# Antibody Fv variants against a carbamoyl phosphate synthase domain

The target was the MGS-like domain of the carbamoyl phosphate synthase large chain from Leuconostoc citreum.

Target sequence: IKVPQYGNVLFTVADADKAEAINLAKRFNNLGFALFATSGTGAHFAEQNLPVDILDKIAESDNNSVAALRSQRLQVVINTTQADDRAESDGRLIRNAAIENAVPLFTALDTVSAFLDVLESRSFTVNEMK

Starting Fv, numbered sequentially along each chain: VH: QVQLVQSGAEVKKPGASVKVSCKASGYSFKFYQINWMRQAPGQGLEWMGWIMPVLDFATYADKFQGRVTFTLDTSISTAYMELSRLRSDDTAVYYCARMDFQLSGLLDYWGQGTLVTVSS VL: DVVMTQSPLSLPVTLGQPASISCRSSQSLVVSNGVNFLHWYLQKPGQSPQLLIYLASNRASGVPDRFSGSGSGTDFTLKISRVEAEDVGVYYCMQSFQIRPTFGQGTKLEIK

Folding the sequences together gives this model.
């Protein structure tokens, strides 16, 4: 069988990782994934003309990353942390929500890249899709 | 050829534990989830949870939280499901199945099933 | 969790006649591009479940064209245009809209 590639991926990464995250996001987008991002990460993606749905800060509206995680619609969360993350930062709340709602969480970009290598190779193999 | 082969049938007494294995072949084990389902005699399919090897991450259905544990041995491409404090109503056929990660969520390949009988 | 409700739960059918199975979800399974994350499985007697229809309407490899799926959002239907003896078994719908899948109760199809 051939299954359309479609998914929802949330990016929330430290400033130092944003350049590499853009390249990974492009790869997800080329595979058909819809991109979601927190405001800081999303602004960087938008500057690069990536189609992204920017989620609000948790305190600002119901359209936020924790709500998205609770909806069980996000397939992957990609989160890297700055060394100085505060206990009340949105990043920490998002990590906790991913764990609480059993949403797969990638915390290292090289692991994300390896995962994308697999997904990209699968696109050309009918036998794996049954 | 993708294949999932499960361990053989088990007979257990109430209060014991059971560990069912699911050996995968024909694909990159690390990058697909393994789901566990069960089916009591004459009943429907019940999802127990899944484990994702690449993240070393498992989730469990609320009903089984605290009694079930999923583990892996990636060196032999094998997933395990252990259910503890067995009761007679845990008598069922237990299935593993591979899940397509790309949002289709298809359980595309299933193991042959393992009958676990819990009797006093 | 999304609740999947099948009807009927028991479906005796005369060989060669059509059959129809309904599946209803407690929330919408369709995304904005029209894709529905609803799948059908058949479990033949003594066997593991096998994929029959994926994404509401697509037949899996090797599935005869007498099987068809339709519906969108919360209401889905599996149809068999002419039931054959090999179609006996239990049919399940399953949603994968959420990362935690859920199954319908099953519909047992029998030849009467």
């Amino acid at each position: 069988i051939k299954v359309p590639q479609y998914g929802n991926v949330l990016f929330t990464v430290a400033d130092a990782d944003k350049a590499e995250a853009i390249n990974l996001a492009k790869r997800f987008n080329n595979l058909g994934f819809a991109l979601f991002a927190t405001s800081g990460t999303g602004a960087h993606f938008a500057e690069q003309n990536l189609p992204v749905d920017i989620l609000d800060k948790i305190a600002e509206s119901d359209n936020n990353s924790v709500a998205a995680l609770r909806s069980q619609r996000l397939q992957v969360v990609i989160n890297t942390t700055q060394a100085d993350d505060r206990a009340e930062s949105d990043g920490r709340l998002i990590r906790n929500a991913a764990i609480e709602n059993a949403v797969p969480l990638f915390t290292a970009l090289d692991t994300v890249s390896a995962f994308l290598d697999v997904l990209e190779s699968r696109s050309f193999t009918v036998n794996e899709m049954k | 050829q993708v294949q999932l082969v499960q361990s053989g049938a088990e007979v257990k007494k109430p209060g014991a534990s059971v560990k069912v294995s699911c050996k995968a072949s024909g694909y990159s084990f690390k990058f697909y989830q393994i789901n566990w389902m069960r089916q009591a005699p004459g009943q429907g399919l019940e999802w127990m949870g899944w484990i994702m090897p690449v993240l070393d991450f498992a989730t469990y259905a609320d009903k089984f939280q605290g009694r079930v544990t999923f583990t892996l041995d990636t060196s032999i491409s094998t997933a395990y499901m252990e259910l503890s404090r067995l009761r007679s109503d845990d008598t069922a056929v237990y299935y593993c199945a591979r899940m397509d990660f790309q949002l289709s969520g298809l359980l595309d390949y299933w193991g042959q099933g393992t009958l676990v009988t819990v009797s006093s | 969790d999304v609740v999947m409700t099948q009807s009927p739960l028991s479906l005796p059918v005369t060989l060669g006649q059509p059959a129809s199975i309904s599946c209803r979800s407690s929330q919408s399974l369709v995304v904005s591009n029209g894709v529905n994350f609803l799948h059908w499985y058949l479990q033949k007697p003594g066997q593991s479940p096998q994929l029959l229809i994926y994404l509401a309407s697509n037949r899996a490899s090797g599935v005869p064209d007498r099987f068809s799926g339709s519906g969108s959002g919360t209401d889905f239907t599996l149809k068999i245009s002419r039931v054959e003896a090999e179609d006996v078994g239990v049919y399940y719908c399953m949603q994968s809209f959420q990362i935690r899948p859920t199954f319908g109760q099953g519909t047992k199809l029998e030849i009467k």

All structures and binding effects described here were computed, and none was measured.

## CDR-H2 and CDR-L3

The first variant carried heavy-chain Met52Trp in CDR-H2, where the methionine had rested against target Pro104. Following this change, the complex showed greatly improved predicted binding, and the variant became the running best.

The tryptophan met target Val76 on a strand and Phe115 on a helix. The pose shifted, shedding some contacts but bringing heavy-chain Val54 and Leu55 against target Val118 and Phe115, respectively. The broad indole ring probably filled this hydrophobic patch better than methionine.

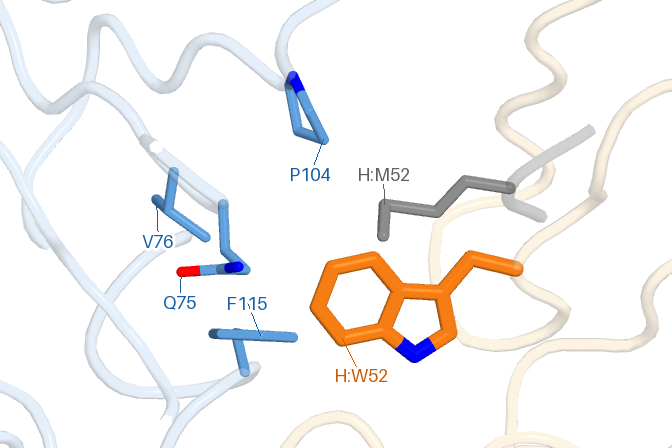
Heavy-chain Met52Trp, with the old side chain in gray, the new one in orange, and target Gln75, Val76, Pro104 and Phe115 in blue. In every panel, a dashed line is a polar contact in that particular model; the text follows the consensus of the predictions, so the two can differ.

Light-chain Ile99Leu altered a CDR-L3 residue that lay against target Gln72 and Gln75 and shared a backbone hydrogen bond with the former. The predicted outcome was a large loss of affinity relative to the running best. No reliable pose emerged. Isoleucine's branch near the backbone may have helped shape the loop for that bond.

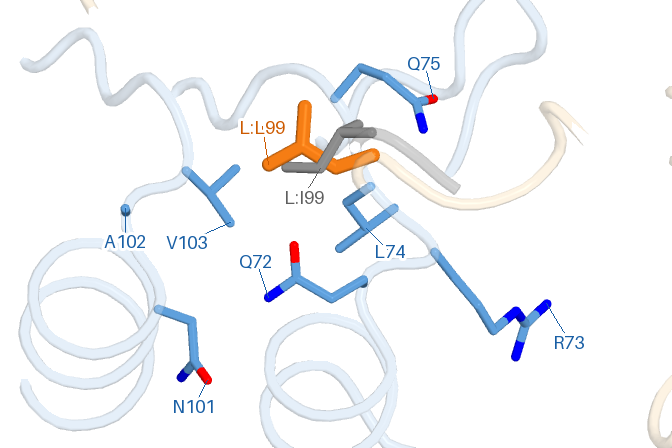
Light-chain Ile99Leu beside target Gln72, Arg73, Gln75 and Val103.

Heavy-chain Phe57Val replaced a CDR-H2 ring that covered target loop residues Ala102, Val103 and Pro104. Applied to the running best, it was predicted to be strongly detrimental to binding. The complex could not be modelled with confidence, but valine was plausibly too short to span this nonpolar stretch.

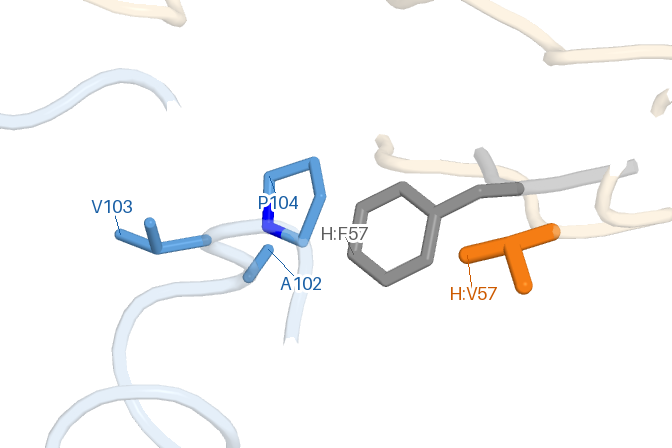
Heavy-chain Phe57Val beside target Ala102, Val103 and Pro104.

## CDR-H3 and neighbouring loops

The next variant combined heavy-chain Tyr32Asp, Thr59Ile and Gln102Asp. The old residues had only grazed the target: the tyrosine at Arg122, the threonine at Ala102, and the glutamine at Pro4, Tyr6, Leu31, Leu119 and Ser123. Here the changes sharply lowered predicted binding. The pose was uncertain. New charges near nonpolar surface may have been costly, though no single change could be blamed.

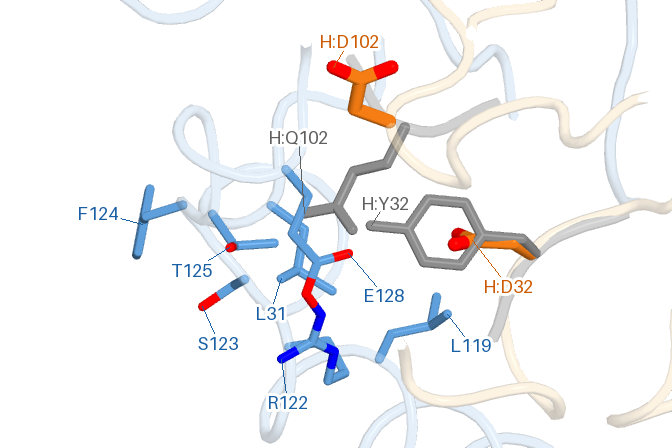
Heavy-chain Gln102Asp and Tyr32Asp laid onto the earlier pose, near target Leu31, Leu119, Arg122 and Ser123.

Heavy-chain Ser104Val enlarged a CDR-H3 residue that just reached target Tyr6. Following this change, modelled binding was severely impaired. With no dependable pose to inspect, one possible explanation was that the loop lacked room for a branched side chain.

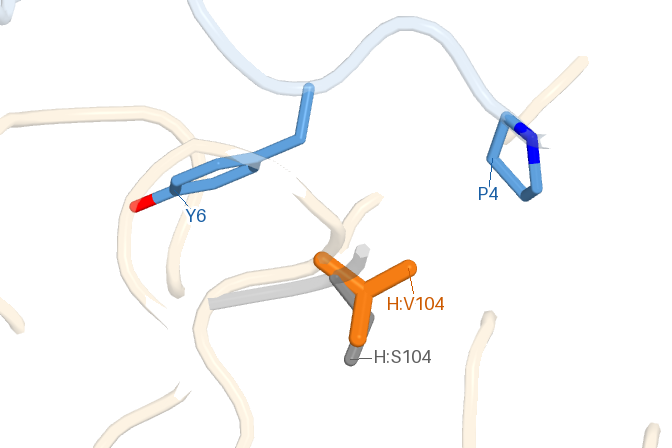
Heavy-chain Ser104Val laid onto the earlier pose, near target Pro4 and Tyr6.

Heavy-chain Gln102Asp then appeared with light-chain Val35Ile and Arg100Gln. The glutamine had made only glancing contacts, while the valine sat against target Pro4 and the arginine hydrogen-bonded to target Gln72. The prediction was a large loss of affinity. The Fv could not be placed reliably. Both variants with this aspartate had fared badly, which cast suspicion on it without isolating its effect.

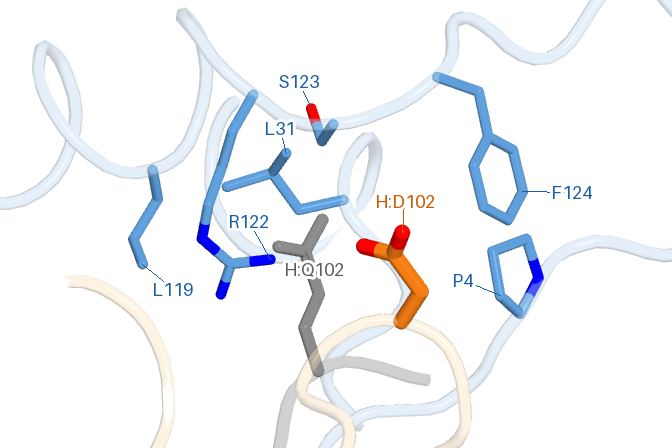
Heavy-chain Gln102Asp among target Pro4, Leu31, Leu119 and Ser123.

## CDR-H1 and the target helix

Heavy-chain Phe31Met exchanged a CDR-H1 ring that leaned on target Leu119 and Arg122. Applied to this binder, it was predicted to be roughly neutral, so the running best still carried only heavy-chain Met52Trp. Methionine kept both contacts and added target Val118, suggesting that the helix did not require an aromatic partner here.

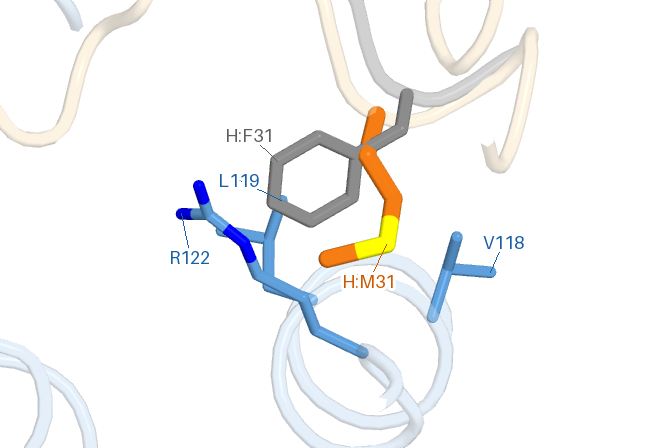
Heavy-chain Phe31Met beside target Val118, Leu119 and Arg122.

## The loops facing the target's termini

Heavy-chain Ser104Gly was combined with light-chain Phe37Leu in CDR-L1 and Ser61Asn in CDR-L2. The heavy-chain serine had brushed target Tyr6, the phenylalanine had pressed against it, and the light-chain serine had no consistent partner. Here the changes raised predicted binding, and all three entered the running best.

The leucine retained target Tyr6, the glycine skimmed target Pro4 and Tyr6, and the asparagine formed a backbone-to-backbone hydrogen bond with target Lys130. Heavy-chain Met99 also reached target Tyr6, and heavy-chain Trp52 reached target Phe33. Smaller side chains may have let the loops settle around the tyrosine, consistent with the earlier Ser104Val result, but the credit belonged to the set.

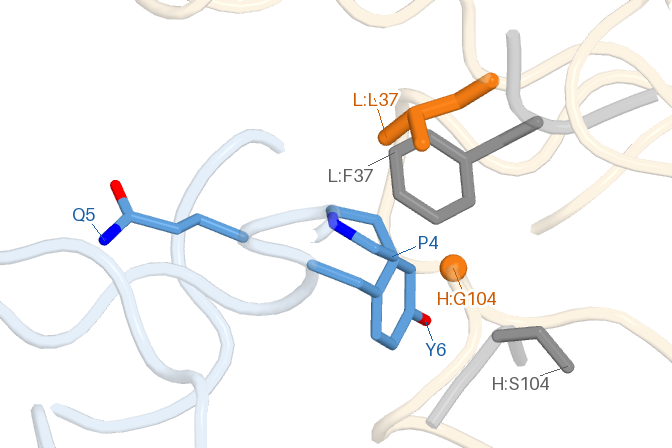
Light-chain Phe37Leu and heavy-chain Ser104Gly beside target Pro4, Gln5 and Tyr6.

Heavy-chain Val54Thr, Phe101Leu and Asp108Glu came next. On the target, the valine had touched Phe115 and Val118, the phenylalanine had met Tyr6 and Phe33, and the aspartate had formed a salt bridge with Lys130. Following these changes, the complex showed much weaker predicted binding. No trustworthy pose remained to distinguish among the possible causes: added polarity, lost aromatic packing or altered salt-bridge geometry.

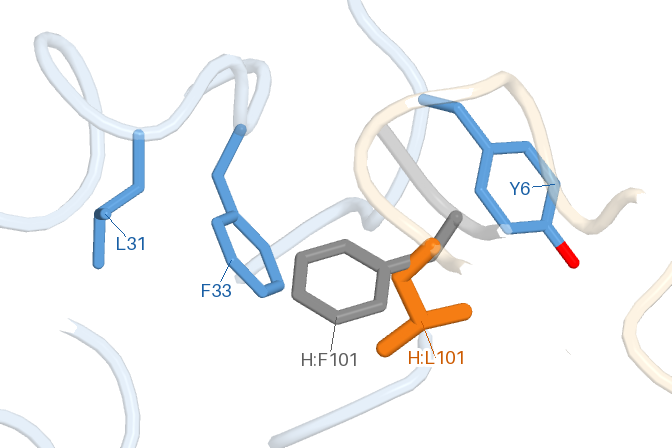
Heavy-chain Phe101Leu among target Tyr6, Leu31 and Phe33.

Another variant joined heavy-chain Leu55Arg to light-chain Asn33Tyr and Tyr54Phe. The leucine had nestled among target Pro104, Phe106 and Phe115, the asparagine had hydrogen-bonded with target Lys2 and Val3, and the framework tyrosine had touched target Lys130. The computed outcome was a steep drop in affinity. The binding geometry was unresolved. Charge in a hydrophobic patch and loss of the asparagine's amide were both plausible contributors.

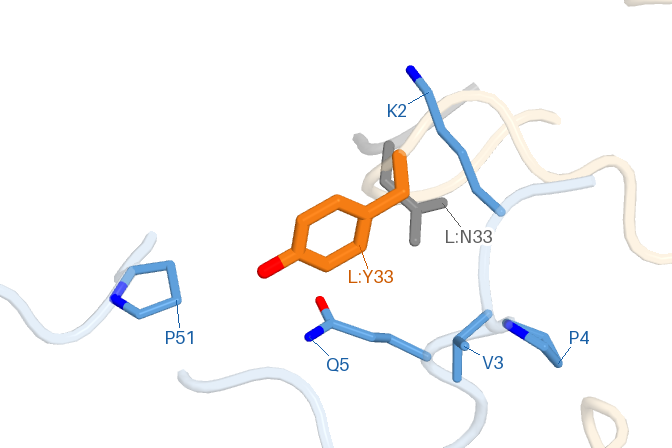
Light-chain Asn33Tyr laid onto the earlier pose, near target Lys2, Val3, Pro4 and Gln5.

## Across CDR-H2, CDR-H3 and CDR-L3

Heavy-chain Thr59Val and Gln102Tyr were paired with light-chain Gln98Ser. The threonine had scarcely reached target Ala102. The heavy-chain glutamine by now hydrogen-bonded to the target backbone at Leu31 and Phe124, while the light-chain glutamine did so at Ser71 and touched target Gln72. Applied to the running best, the set was predicted to be detrimental to binding.

The tyrosine lay against target Leu31 and Phe124 without those bonds, the serine bonded to the backbone of target Gln72, and the valine stayed marginal. Packing may not have repaid the lost hydrogen bonds.

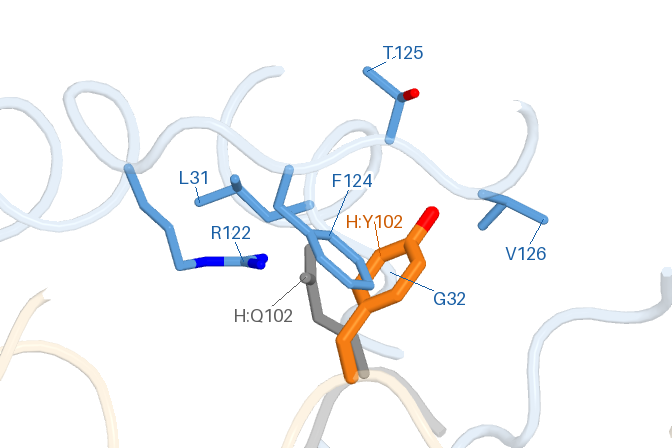
Heavy-chain Gln102Tyr near target Leu31, Arg122 and Phe124.

Heavy-chain Trp52Leu, Met99Ser and Gln102Leu replaced the ring against target Phe33, Val76 and Phe115, the methionine against target Tyr6, and the same backbone-binding glutamine. Here the changes greatly lowered modelled binding.

The pose moved, heavy-chain Leu52 and Ser99 had no stable partners, and heavy-chain Leu102 lay against target Phe33 and Leu119. A salt bridge gained between heavy-chain Asp100 and target Arg122 apparently could not offset the lost packing and hydrogen bonds.

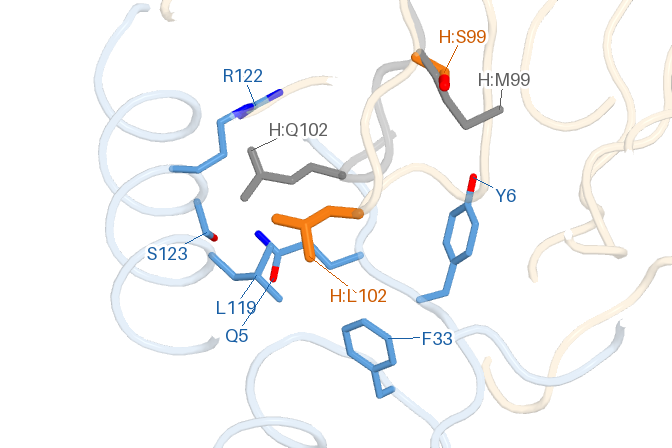
Heavy-chain Gln102Leu and Met99Ser near target Tyr6, Phe33 and Leu119, with the old binder laid onto the new pose.

Light-chain Phe97Thr replaced a CDR-L3 ring lying against target Arg73. Following this change, predicted binding fell far below that of the running best. No convincing pose was found. An aromatic face suits arginine's long chain and flat cationic tip, and threonine probably offered too little surface.

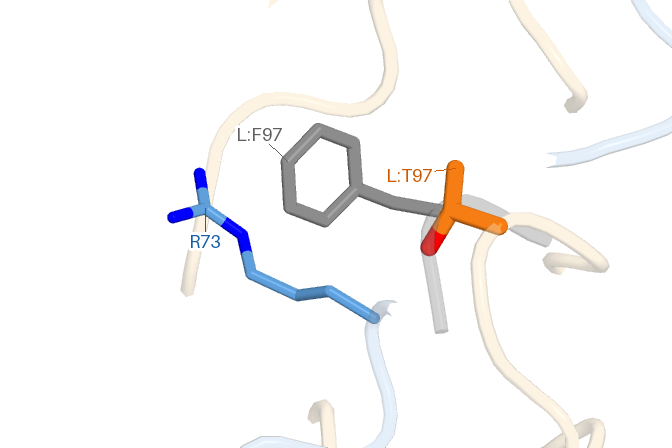
Light-chain Phe97Thr beside target Arg73.

## CDR-H1 and surrounding contacts

Heavy-chain Phe31Gln and Leu106Arg came with light-chain Arg100Gly. The phenylalanine had rested on target Leu119 and Ser123, and the leucine on target Lys130. The light-chain arginine had touched target Gln72 and bonded to the backbone of target Asn101. The predicted result was a large loss of affinity.

The new glutamine hydrogen-bonded to target Ser121 and the Val118 backbone, but neither other new residue held a contact. Repulsion between heavy-chain Arg106 and target Lys130 may have contributed, and the glutamine's own effect remained unknown.

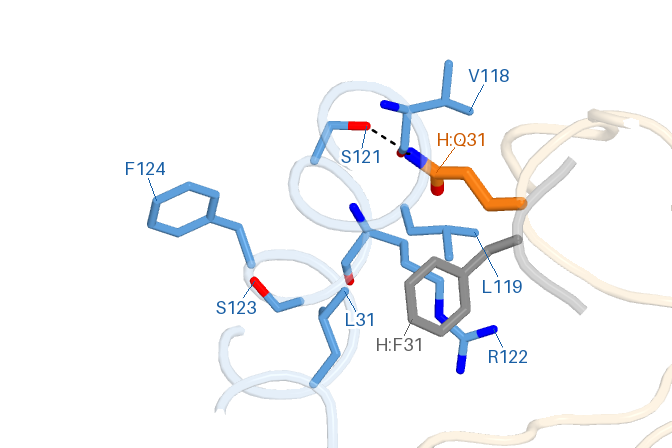
Heavy-chain Phe31Gln near target Val118, Leu119, Ser121 and Arg122.

Heavy-chain Phe31Val, made alone, replaced the same ring on target Leu119 and Ser123. Applied to this binder, it was predicted to be beneficial for binding and joined the running best.

Valine contacted target Val118, Leu119 and Arg122. Methionine had done so in an earlier background without benefit, so those contacts alone did not explain the gain. The compact side chain may have let its neighbours approach: heavy-chain Trp52 and Phe101 now reached target Leu119, and heavy-chain Gln102 hydrogen-bonded to target Ser123.

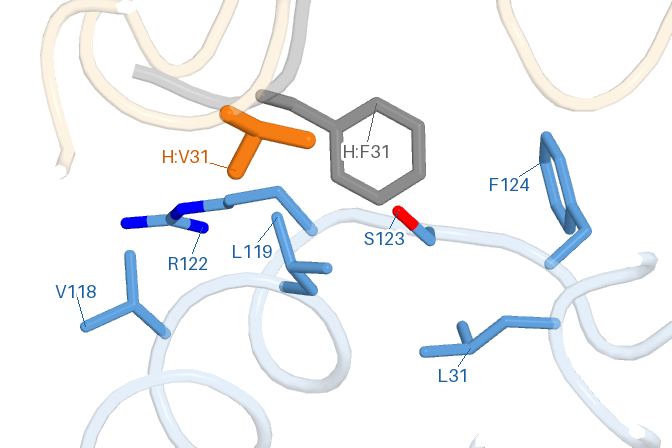
Heavy-chain Phe31Val near target Val118, Leu119, Arg122 and Ser123.

## The whole interface

The overall best design carried heavy-chain Phe31Val, Met52Trp and Ser104Gly with light-chain Phe37Leu and Ser61Asn. It was predicted to bind far better than the start, through a confidently modelled interface.

Its sequence: VH: QVQLVQSGAEVKKPGASVKVSCKASGYSFKVYQINWMRQAPGQGLEWMGWIWPVLDFATYADKFQGRVTFTLDTSISTAYMELSRLRSDDTAVYYCARMDFQLGGLLDYWGQGTLVTVSS VL: DVVMTQSPLSLPVTLGQPASISCRSSQSLVVSNGVNLLHWYLQKPGQSPQLLIYLASNRANGVPDRFSGSGSGTDFTLKISRVEAEDVGVYYCMQSFQIRPTFGQGTKLEIK

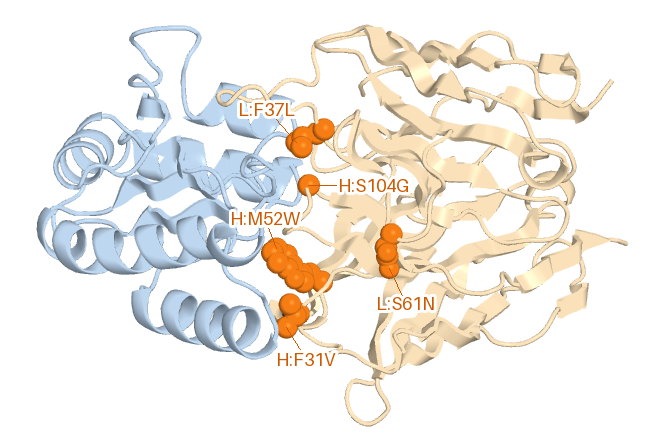
The final complex, with the target in pale blue, the binder in pale orange, and side chains that differ from the start as orange spheres.

The predictions favored a hydrophobic CDR-H2, with heavy-chain Trp52, Val54, Leu55 and Phe57 covering the target's Ala102 to Phe106 loop and Phe115 helix. Single changes supported large rings at heavy-chain 52 and 57 and compact valine at heavy-chain 31. They also supported light-chain Phe97 against target Arg73 and light-chain Ile99 beside target Gln72.

Combined changes pointed more tentatively to heavy-chain Gly104 and light-chain Leu37 near target Tyr6, an aromatic ring at heavy-chain 101, and amides that bond to the target backbone at heavy-chain 102 and light-chain 33 and 98. The predictions argued against shrinking the supporting rings, adding bulk at heavy-chain 104, moving the branch at light-chain 99 and, less certainly, placing charge against the target's hydrophobic surface.